# Substitutions in an antibody Fv against a contact-dependent growth inhibition immunity protein

The target was a contact-dependent growth inhibition system immunity protein from Erwiniaceae.

Target sequence: MENYRSIKMFFLIFFGQDADHWGNSYPEIVDSAIEFQDGVDDVLISDIDRFLSEHLTNEKASQVLNEITMGSVGDTASFPPTLIDFLTWLSVYLKQKRDE

Starting Fv, with the heavy chain (HC) and light chain (LC) each numbered sequentially: VH: QVQLQESGAGLVKPSETLSLTCGVAGGSMSKYTWSWIRQPPGKGLEWIGEIISINTTLYNPSLKSRVTISVDTSKSQFSLKLSSVTAADTAVYYCARDPNRFRDRGERFYWGQGTLVTVSS VL: DIQMTQSPSILSASVGDRVTITCRASQSVVYDLAWYQQKPGKAPTLVIYDASKLYSGVPSRFSGTESGTEFTLTISSLQPDDFATYYCQQEFRYPNTFGQGTKLEIK

Structure prediction before any mutation:
């Protein structure tokens, strides 16, 4: 029985309208987030992997993310190439950074 | 241990602005969500709004036109302003801190002791 | 807005009783549910977060469970310190909203 709070907070903090404060590319923003949070949290990775395993379509995934962030992330359907692809990349990237 | 302390005028005249400050002892404000909640005497709790990591501000839509939440990191304070008050705004006002780091939620979550603000002529 | 409806409004019980308080959300809150305890003249204090997780320092006689949109706070053996008003709060969708409260009184 798990919620999506770690995903919610990650996007609210780093991918809102001020995302360019954190960096000019997705890897740069995520690197800034890791530094800001003093490391990679396994809870975030686990929540992303669980979110992906629930077999959400890009449409449903965007709807859930938009609801939990009150639309503060902008158009969640516009993550390139899709939100599901972005979250898949993010999970891999975070695992790589944790293991360094 | 962090202590939250609300301060401000306990009596405000109708149509004026309610102004409160919540002071925090030390630490980085940007790693937390800072909230204001109110409770009219003998009644339930209402979320007013919050500021997340000093970057993102969210307000209850019922109050959005009258409310401002802001942060002064140099003083380790965050504040609430509620304009054009009426008797309906009489309440105990609480500030609260919620850790942004999702693994910390089992601890480090605190409410201040609250301060009564009465709106009366 | 997500409405949180608590029951009962008032619960009378004796020390040692097992008590349950319920909270129903008007739509799914995906386990983003907290329980607070409030004593007269004091601020609320967190008891349960994420529907079922015990906040640090809270006695293990407190527990939270979920079934769909219905959430339950249970005190397995009521102690004198547990007489208070209890509120649920959802944090899934803004505005965050609270239940109207349940006053737990000595019988």
């Amino acid at each position: 029985m798990e919620n999506y709070r770690s995903i919610k907070m990650f996007f609210l903090i780093f991918f809102g309208q001020d995302a360019d404060h954190w960096g000019n590319s997705y890897p740069e923003i995520v690197d800034s987030a890791i530094e800001f949070q003093d490391g990679v949290d396994d809870v975030l990775i686990s929540d992303i992997d669980r979110f992906l395993s629930e077999h959400l379509t890009n449409e449903k995934a965007s709807q859930v993310l938009n609801e939990i962030t009150m639309g503060s992330v902008g158009d969640t359907a516009s993550f390139p190439p899709t939100l599901i692809d972005f979250l898949t990349w993010l999970s891999v990237y975070l695992k790589q950074k944790r293991d360094e | 241990q962090v202590q939250l302390q609300e301060s401000g005028a306990g009596l405000v005249k109708p149509s004026e602005t309610l102004s409160l400050t919540c002071g925090v002892a030390g630490g980085s404000m940007s790693k937390y969500t800072w909230s204001w909640i109110r409770q009219p005497p003998g009644k339930g709790l209402e979320w007013i709004g919050e500021i997340i990591s000093i970057n993102t501000t969210l307000y209850n839509p019922s109050l959005k036109s009258r409310v401002t939440i802001s942060v002064d990191t140099s003083k380790s304070q965050f504040s609430l302003k509620l304009s054009s008050v009426t008797a309906a705004d009489t309440a105990v006002y609480y500030c609260a801190r919620d850790p942004n780091r999702f693994r910390d939620r089992g601890e480090r979550f605190y409410w201040g002791q609250g301060t009564l603000v009465t709106v009366s002529s | 807005d997500i409405q949180m409806t608590q029951s009962p409004s008032i619960l009378s019980a004796s020390v040692g009783d097992r008590v349950t308080i319920t909270c129903r959300a008007s739509q799914s809150v995906v386990y983003d549910l907290a329980w607070y305890q409030q004593k007269p003249g004091k601020a609320p204090t967190l008891v349960i977060y994420d529907a079922s997780k015990l906040y640090s320092g809270v006695p293990s006689r407190f527990s939270g469970t979920e079934s769909g949109t219905e959430f339950t706070l249970t005190i397995s053996s009521l102690q004198p310190d547990d007489f208070a008003t209890y509120y649920c709060q959802q944090e899934f969708r803004y505005p965050n909203t609270f239940g109207q409260g349940t006053k737990l009184e000595i019988k």

All structures and binding effects described here were predicted by computation, and none was measured.

## 1. HC S53A + T56Y

Upon HC S53A + T56Y, the complex was predicted to form far less readily. In the parent, here the starting Fv, CDR-H2 Ser53 rested against target Ile13 and HC Thr56 hydrogen-bonded to the backbone of target Leu12. The mutant could not be placed reliably on the target and was dropped. A bulky tyrosine may have crowded the target backbone, but the two substitutions were not separated.

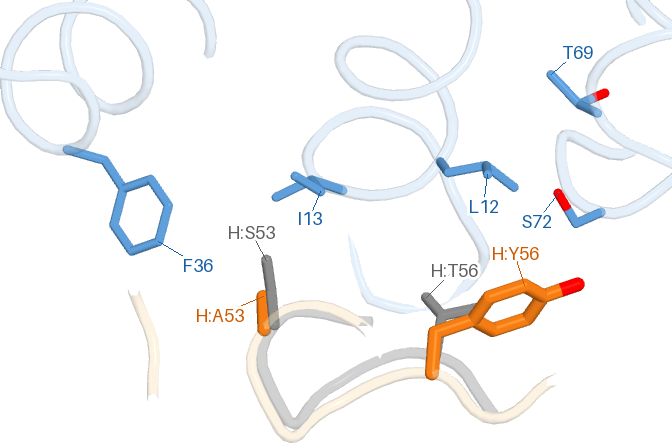
HC S53A + T56Y near target Leu12, Ile13 and Phe36, with old side chains gray, new ones orange and target residues blue. Only one of the repeated predictions is pictured each time, with dashes for its possible hydrogen bonds; only those that persist from model to model count as bonds in the text.

## 2. HC N55W + LC D32T + LC Y94W

The HC N55W + LC D32T + LC Y94W mutant lost predicted affinity. In the parent, HC Asn55 (CDR-H2) skimmed target Ile13, Asp18 and Trp22, LC Asp32 (CDR-L1) met target Asn3, and LC Tyr94 (CDR-L3) lay against target Lys8 and Met70. No dependable binding geometry emerged, so the loss could not be traced to a particular position. The parent was kept.

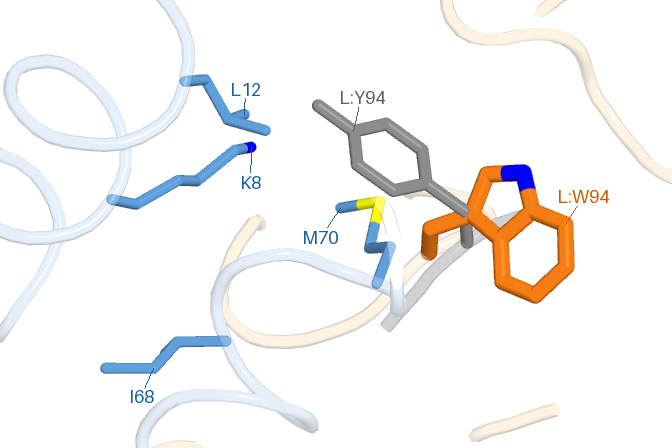
LC Y94W with target Lys8, Leu12, Ile68 and Met70.

## 3. HC I52F

HC I52F yielded a far looser binder in the predictions and was discarded. This CDR-H2 isoleucine had nestled against target Leu12 and Ile13, an aliphatic side chain on an aliphatic surface. The mutant's placement was uncertain. Since phenylalanine is also hydrophobic, the likely problem was the size and shape of its rigid ring.

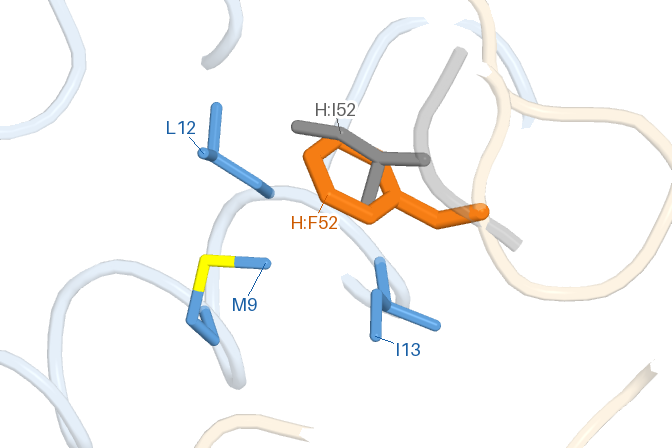
HC I52F beside target Met9, Leu12 and Ile13.

## 4. LC Y31G

The CDR-L1 substitution LC Y31G left predicted binding about as it was. The tyrosine had covered target Met1 and Glu2, whereas glycine only grazed target Met1 and Asn3. LC Val30 now reached target Met1 and LC Glu66 hydrogen-bonded to that residue's backbone, while HC Leu58 lost target Met70. The new contacts at the target's N-terminus may have compensated for the missing ring. The parent was retained.

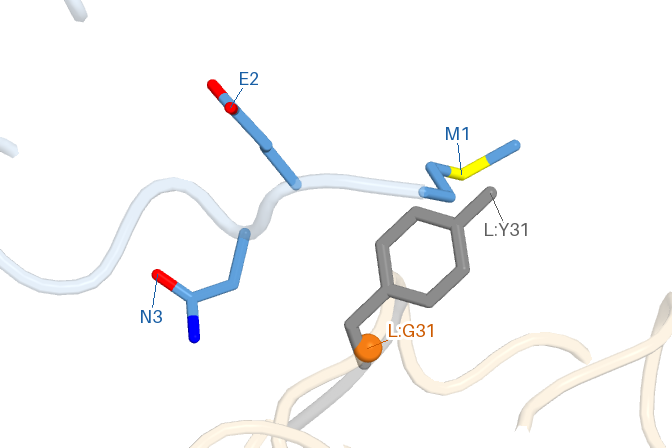
LC Y31G with target Met1, Glu2 and Asn3.

## 5. LC F92Y

The Fv bearing LC F92Y was predicted to engage the target more tightly than the parent did. In CDR-L3, phenylalanine had leaned on target Ile68. Tyrosine preserved that contact and added packing and a hydrogen bond with target Glu67. The hydroxyl probably helped by reaching a polar partner while the ring kept its hydrophobic one. This mutant became the parent.

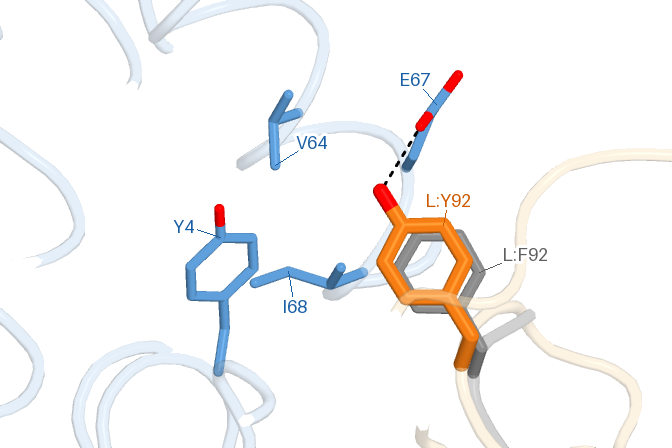
LC F92Y among target Tyr4, Val64, Glu67 and Ile68.

## 6. LC V30R

Relative to the parent, LC V30R weakened the modelled association and was not kept. Like valine, the CDR-L1 arginine lay against target Tyr4. It added a hydrogen bond to the backbone of target Glu2 and a salt bridge with target Glu54, and HC Asn100 gained contact with target Met9. However, the arginine also approached target Arg50. Repulsion there, together with the cost of stripping water from a charge, may have outweighed the gains.

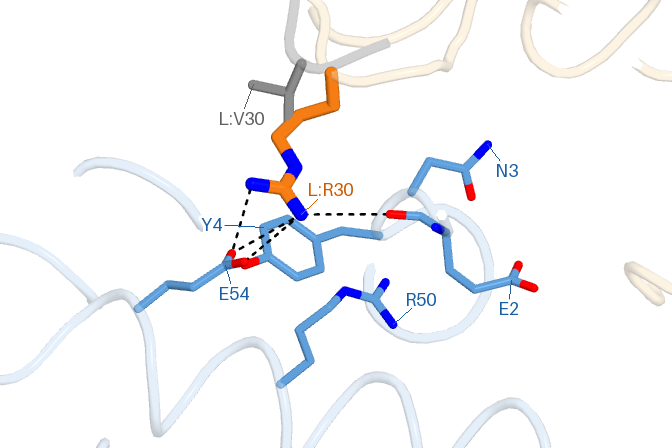
LC V30R with target Glu2, Tyr4, Arg50 and Glu54.

## 7. HC I52Y + Y59W

Upon HC I52Y + Y59W, both in CDR-H2, the modelled complex formed far less readily. HC Ile52 had fitted against target Met9, Leu12 and Ile13, while HC Tyr59 only brushed target Met70. The mutant had no trustworthy docked arrangement and was rejected. Given mutant 3, a ring at position 52 was the likelier cause, though the tryptophan may have contributed.

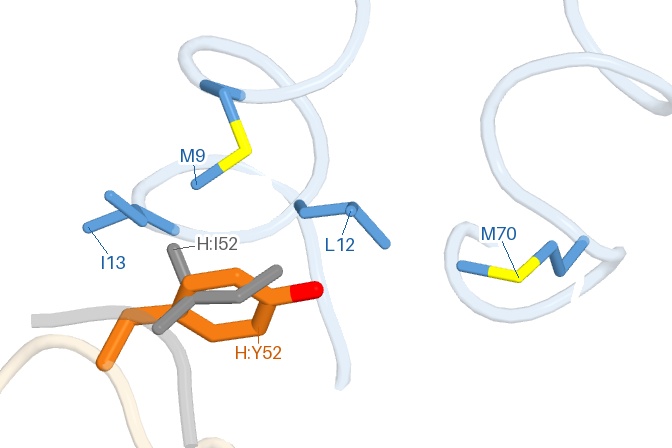
HC I52Y near target Met9, Leu12, Ile13 and Met70.

## 8. HC T33I + N100P + R101F

The HC T33I + N100P + R101F mutant gained predicted affinity and became the parent. In CDR-H1, Ile33 settled against target Met9, which threonine had scarcely reached. In CDR-H3, Pro100 gave up asparagine's faint contacts with target Met9 and Ile13. HC Arg101 had skirted target Gln37, Gly39 and Asp41, whereas phenylalanine pressed against target Ile13, Phe36 and Gln37.

Elsewhere, HC Lys31 gained packing with target Phe36, LC Gln27 a hydrogen bond to target Glu67, and LC Tyr92 a backbone hydrogen bond to target Lys8. Fuller coverage of the target's hydrophobic surface plausibly explained the gain, but no single substitution could be credited.

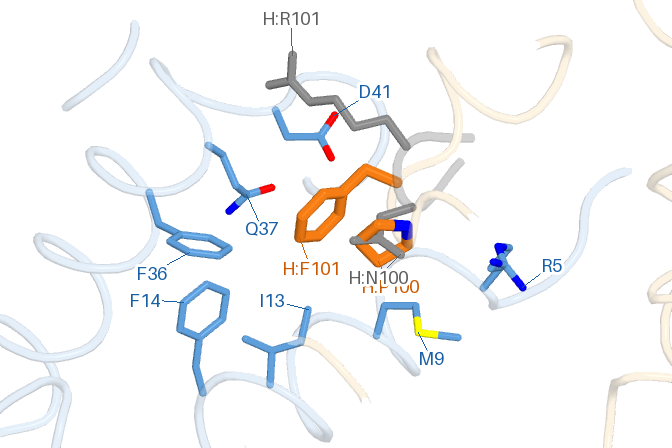
HC N100P + R101F with target Met9, Ile13, Phe36 and Gln37.

## 9. HC P100R

HC P100R, applied to the new parent, yielded a far looser predicted binder. The CDR-H3 proline had no persistent target contact and the mutant could not be positioned with confidence, so contacts did not explain the result. Proline may have held the loop in shape, or arginine may have been too large and too positive near target Arg5 and Lys8. Proline stayed.

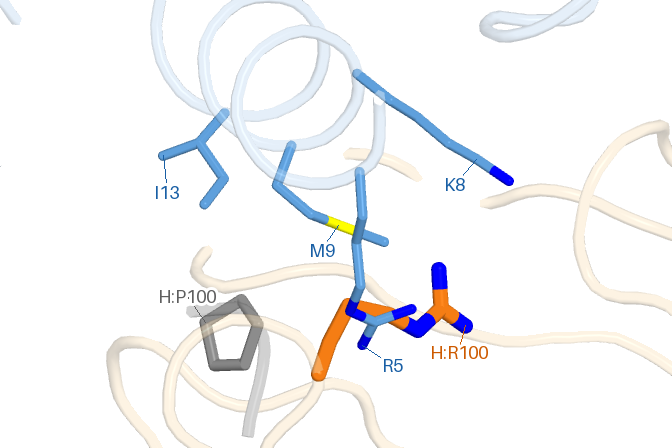
HC P100R laid onto the parent's pose, with target Arg5, Lys8, Met9 and Ile13.

## 10. HC K31F + R105Y

The paired CDR-H1 and CDR-H3 substitutions HC K31F + R105Y greatly weakened predicted binding. HC Lys31 had lain along target Phe36, hydrogen-bonded to its backbone and formed a salt bridge with target Asp38. HC Arg105 had touched target Arg5 despite their like charges. The mutant's binding mode was unresolved, but losing lysine's polar bonds may have cost more than any relief of repulsion returned. Neither substitution was kept.

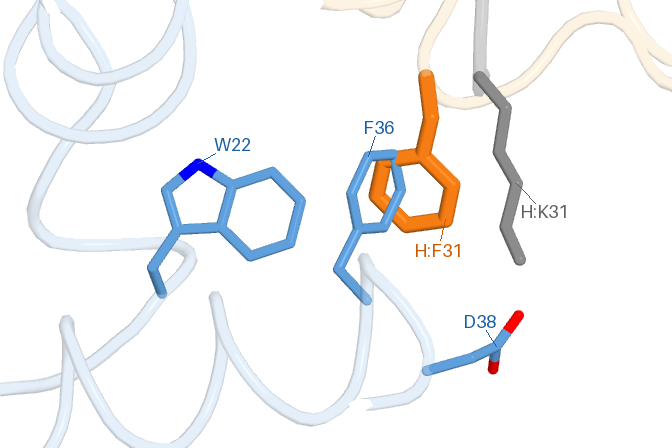
HC K31F laid onto the parent's pose, with target Trp22, Phe36 and Asp38.

## 11. HC K31W + L58F + R103S

The Fv bearing HC K31W + L58F + R103S was predicted to engage the target far less tightly than the parent did. It again lacked the lysine that bonded to target Phe36 and Asp38. HC Leu58 (CDR-H2) had contacted target Leu12 and Met70, and HC Arg103 (CDR-H3) had just reached target Asp41. No reliable complex was obtained, and the parent stood. The resemblance to mutant 10 pointed to HC Lys31, although it was never changed alone.

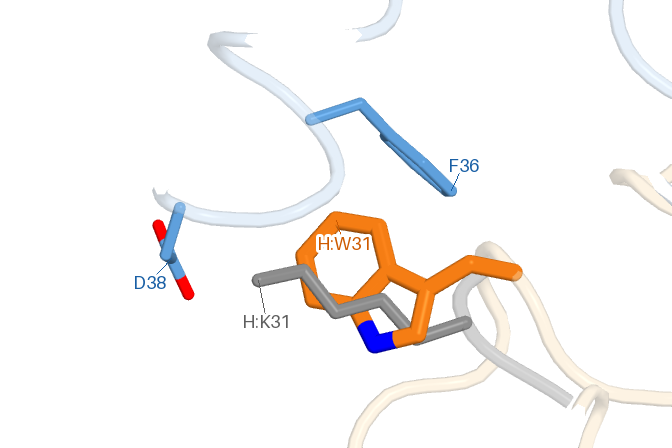
HC K31W laid onto the parent's pose, with target Phe36 and Asp38.

## 12. LC K53N

Relative to the parent, LC K53N did not appreciably alter the computed association. Neither lysine nor asparagine at this CDR-L2 position made lasting contact with the target, which probably explained why removing the charge mattered so little. The substitution was not carried forward.

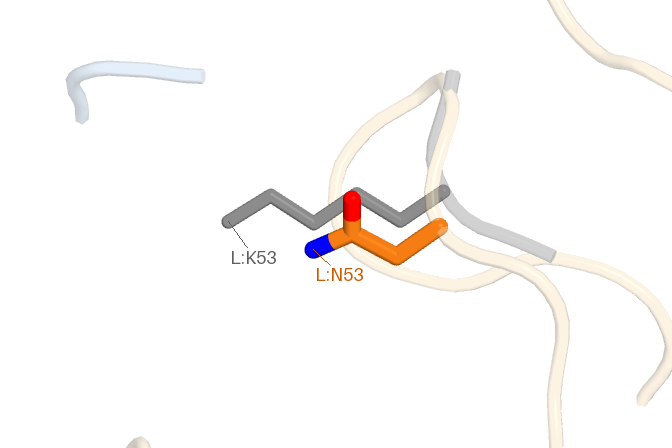
LC K53N, with no target residue close enough to be drawn.

## 13. LC Y94V

Upon LC Y94V, the complex was predicted to form far less readily. The CDR-L3 tyrosine had spanned target Lys8, Leu12 and Met70, but valine reached only the methionine. The loss spread across chains: HC Ile52 and Leu58 came away from target Leu12, and HC framework Pro61 from target Met70. The ring thus appeared to support a hydrophobic cluster shared by both chains, and it was retained. The larger tryptophan in mutant 2, though not tested alone, gave no sign that more bulk would help.

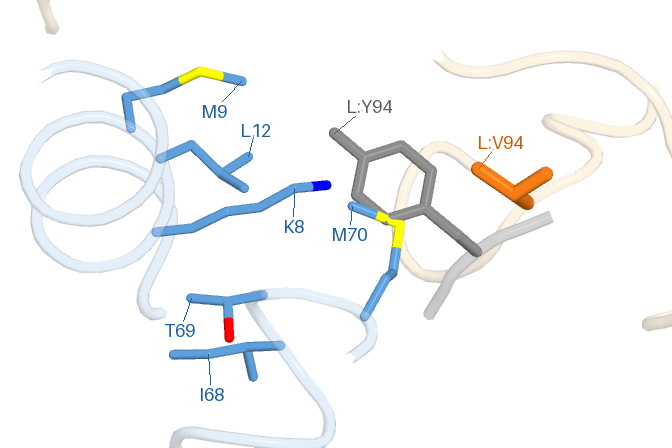
LC Y94V with target Lys8, Met9, Leu12 and Met70.

## 14. HC N55R + LC R93I

The HC N55R + LC R93I mutant gained modelled affinity. In CDR-H2, where asparagine had made only glancing contacts, the longer arginine lay against target His21 and hydrogen-bonded to it. In CDR-L3, Ile93 still touched target Glu67 but lacked arginine's salt bridge. LC Gln27 and Tyr92 also lost their hydrogen bonds to that glutamate, and the tyrosine its packing there. The new hold on target His21 may have outweighed these losses, though neither substitution was isolated. Both passed into the parent.

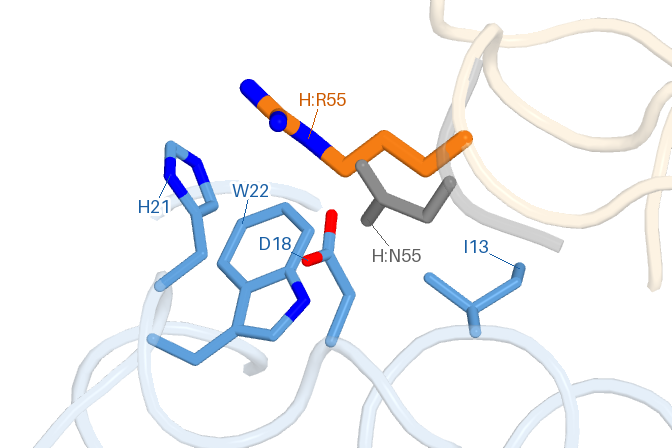
HC N55R with target Ile13, Asp18, His21 and Trp22.

## 15. HC F102T

HC F102T yielded a tighter predicted binder, which became the parent. In the previous parent, this CDR-H3 phenylalanine had rested on target Gln37. Threonine instead hydrogen-bonded to target Ser6 through both backbone and side chain, and contacted target Val43. The backbones of HC Pro99 and Pro100 gained hydrogen bonds with target Arg5, and HC Ser53 met target Phe36. The small polar residue seemed to let the whole loop seat more closely.

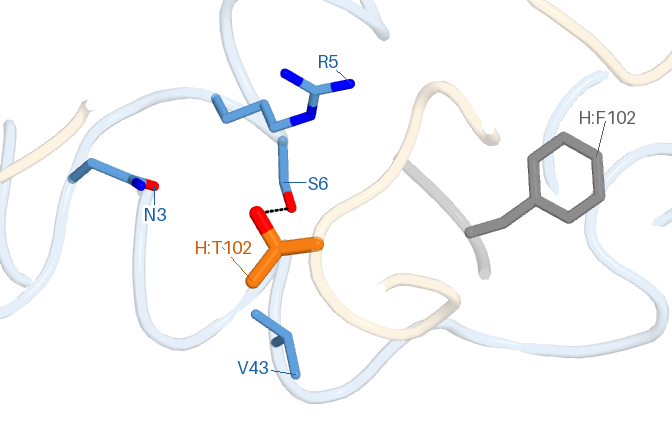
HC F102T with the earlier Fv laid onto the new pose, near target Asn3, Arg5, Ser6 and Val43.

## 16. HC T56V

The CDR-H2 substitution HC T56V left predicted binding essentially unchanged and was not adopted. Valine, similar in shape to threonine, stayed against target Leu12 but could not hydrogen-bond to its backbone. HC Arg103 gained contact with target Val43, while HC Ile52 lost target Leu12. The hydroxyl appeared dispensable, suggesting that mutant 1 had suffered from something other than losing this bond.

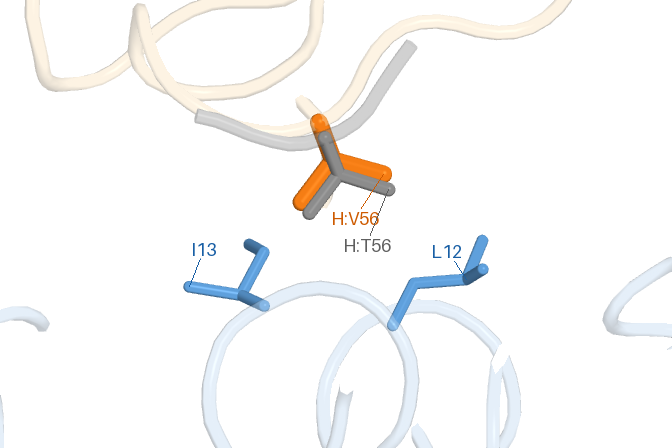
HC T56V beside target Leu12 and Ile13.

## 17. HC S53Q + HC R103Q + LC I93S

The Fv bearing HC S53Q + HC R103Q + LC I93S engaged the target far less tightly than the parent in the predictions. HC Gln53 still met target Ile13 and Phe36, and LC Ser93 still met target Glu67. HC Arg103 had bonded to the backbone of target Gln37 and lain against target Asp41, whereas glutamine hydrogen-bonded to the aspartate.

LC Gln27 and Tyr92 recovered their contacts with target Glu67, but HC Phe101 lost target Phe36. That loss, or removing a positive charge beside an acidic loop, may have mattered, although the contacts did not clearly account for so large a drop. The parent was kept.

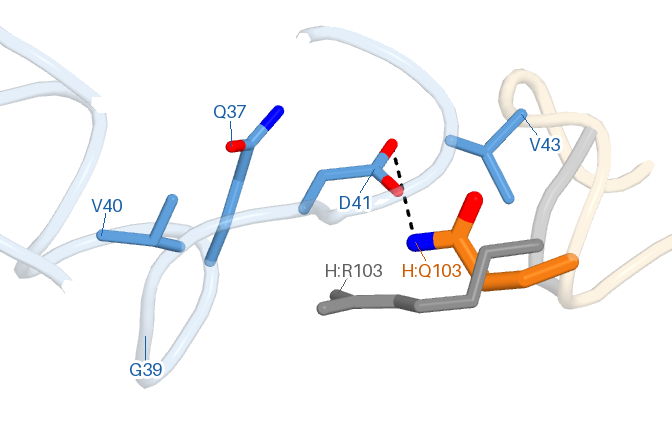
HC R103Q with target Gln37, Gly39, Val40, Asp41 and Val43.

## 18. HC D98W + LC D32S

Relative to the parent, HC D98W + LC D32S weakened the predicted association. In CDR-H3, tryptophan replaced aspartate's salt bridge to target Arg5 with simple packing. In CDR-L1, serine hardly reached target Asn3, which aspartate had contacted. HC Pro99 also lost its backbone bond to target Arg5, HC Phe101 parted from target Ser6, and HC Ser53 from target Phe36. The salt bridge may have helped position CDR-H3, though the LC change could have contributed too. Neither was carried forward.

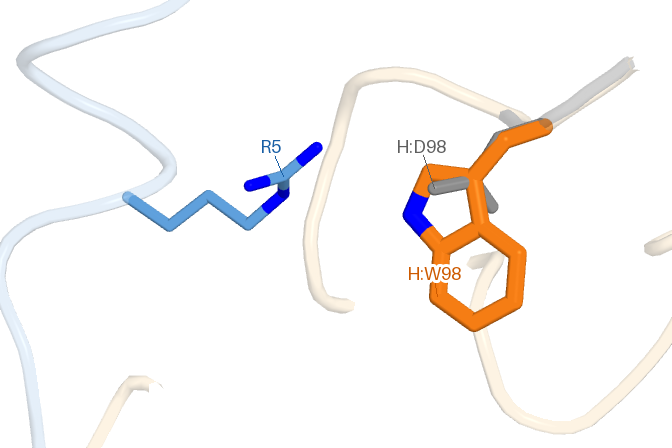
HC D98W beside target Arg5.

## The final design

The best design was mutant 15, which was predicted to bind far better than the starting Fv. It carried HC T33I + N55R + N100P + R101F + F102T and LC F92Y + R93I.

Final sequence: VH: QVQLQESGAGLVKPSETLSLTCGVAGGSMSKYIWSWIRQPPGKGLEWIGEIISIRTTLYNPSLKSRVTISVDTSKSQFSLKLSSVTAADTAVYYCARDPPFTRDRGERFYWGQGTLVTVSS VL: DIQMTQSPSILSASVGDRVTITCRASQSVVYDLAWYQQKPGKAPTLVIYDASKLYSGVPSRFSGTESGTEFTLTISSLQPDDFATYYCQQEYIYPNTFGQGTKLEIK

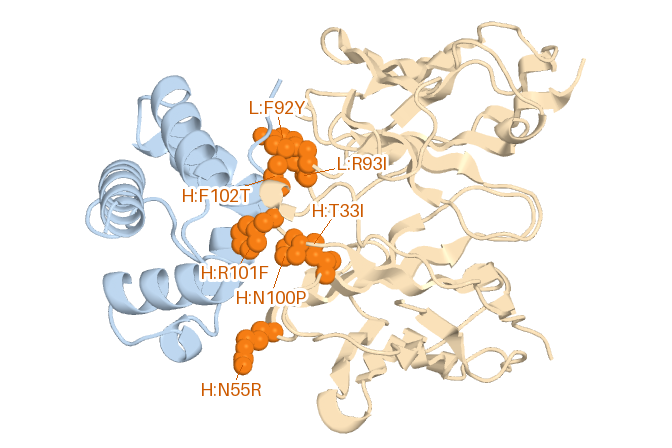
The whole final complex, with the target pale blue, the Fv pale orange and side chains that differ from the start as orange spheres.

## What the target wanted from a binder

The predictions favored closely fitted hydrophobic coverage of target Met9, Leu12, Ile13, Phe36 and Met70. Aliphatic side chains at HC 33, 52 and 58 supplied it, together with HC Pro100 and rings at HC 101 and LC 94. Single substitutions gave the clearest support for HC Ile52 and LC Tyr94.

Around that core, they favored well-placed polar groups: a small hydroxyl side chain at HC 102 for target Ser6, and tyrosine at LC 92 beside target Glu67 and Ile68, although its bond to the glutamate did not persist. Combined substitutions also suggested keeping HC Lys31 near target Phe36 and Asp38, HC Arg55 at target His21, HC Asp98 opposite target Arg5, and HC Arg103 by target Gln37 and Asp41.

The changes to avoid were a ring at HC 52, arginine at HC 100 or LC 30, and shrinking LC 94 to valine. Aromatics at HC 31 and 56 were also suspect, though tested only in combination. LC 31, LC 53 and the hydroxyl of HC 56 tolerated the changes tried, with no predicted benefit.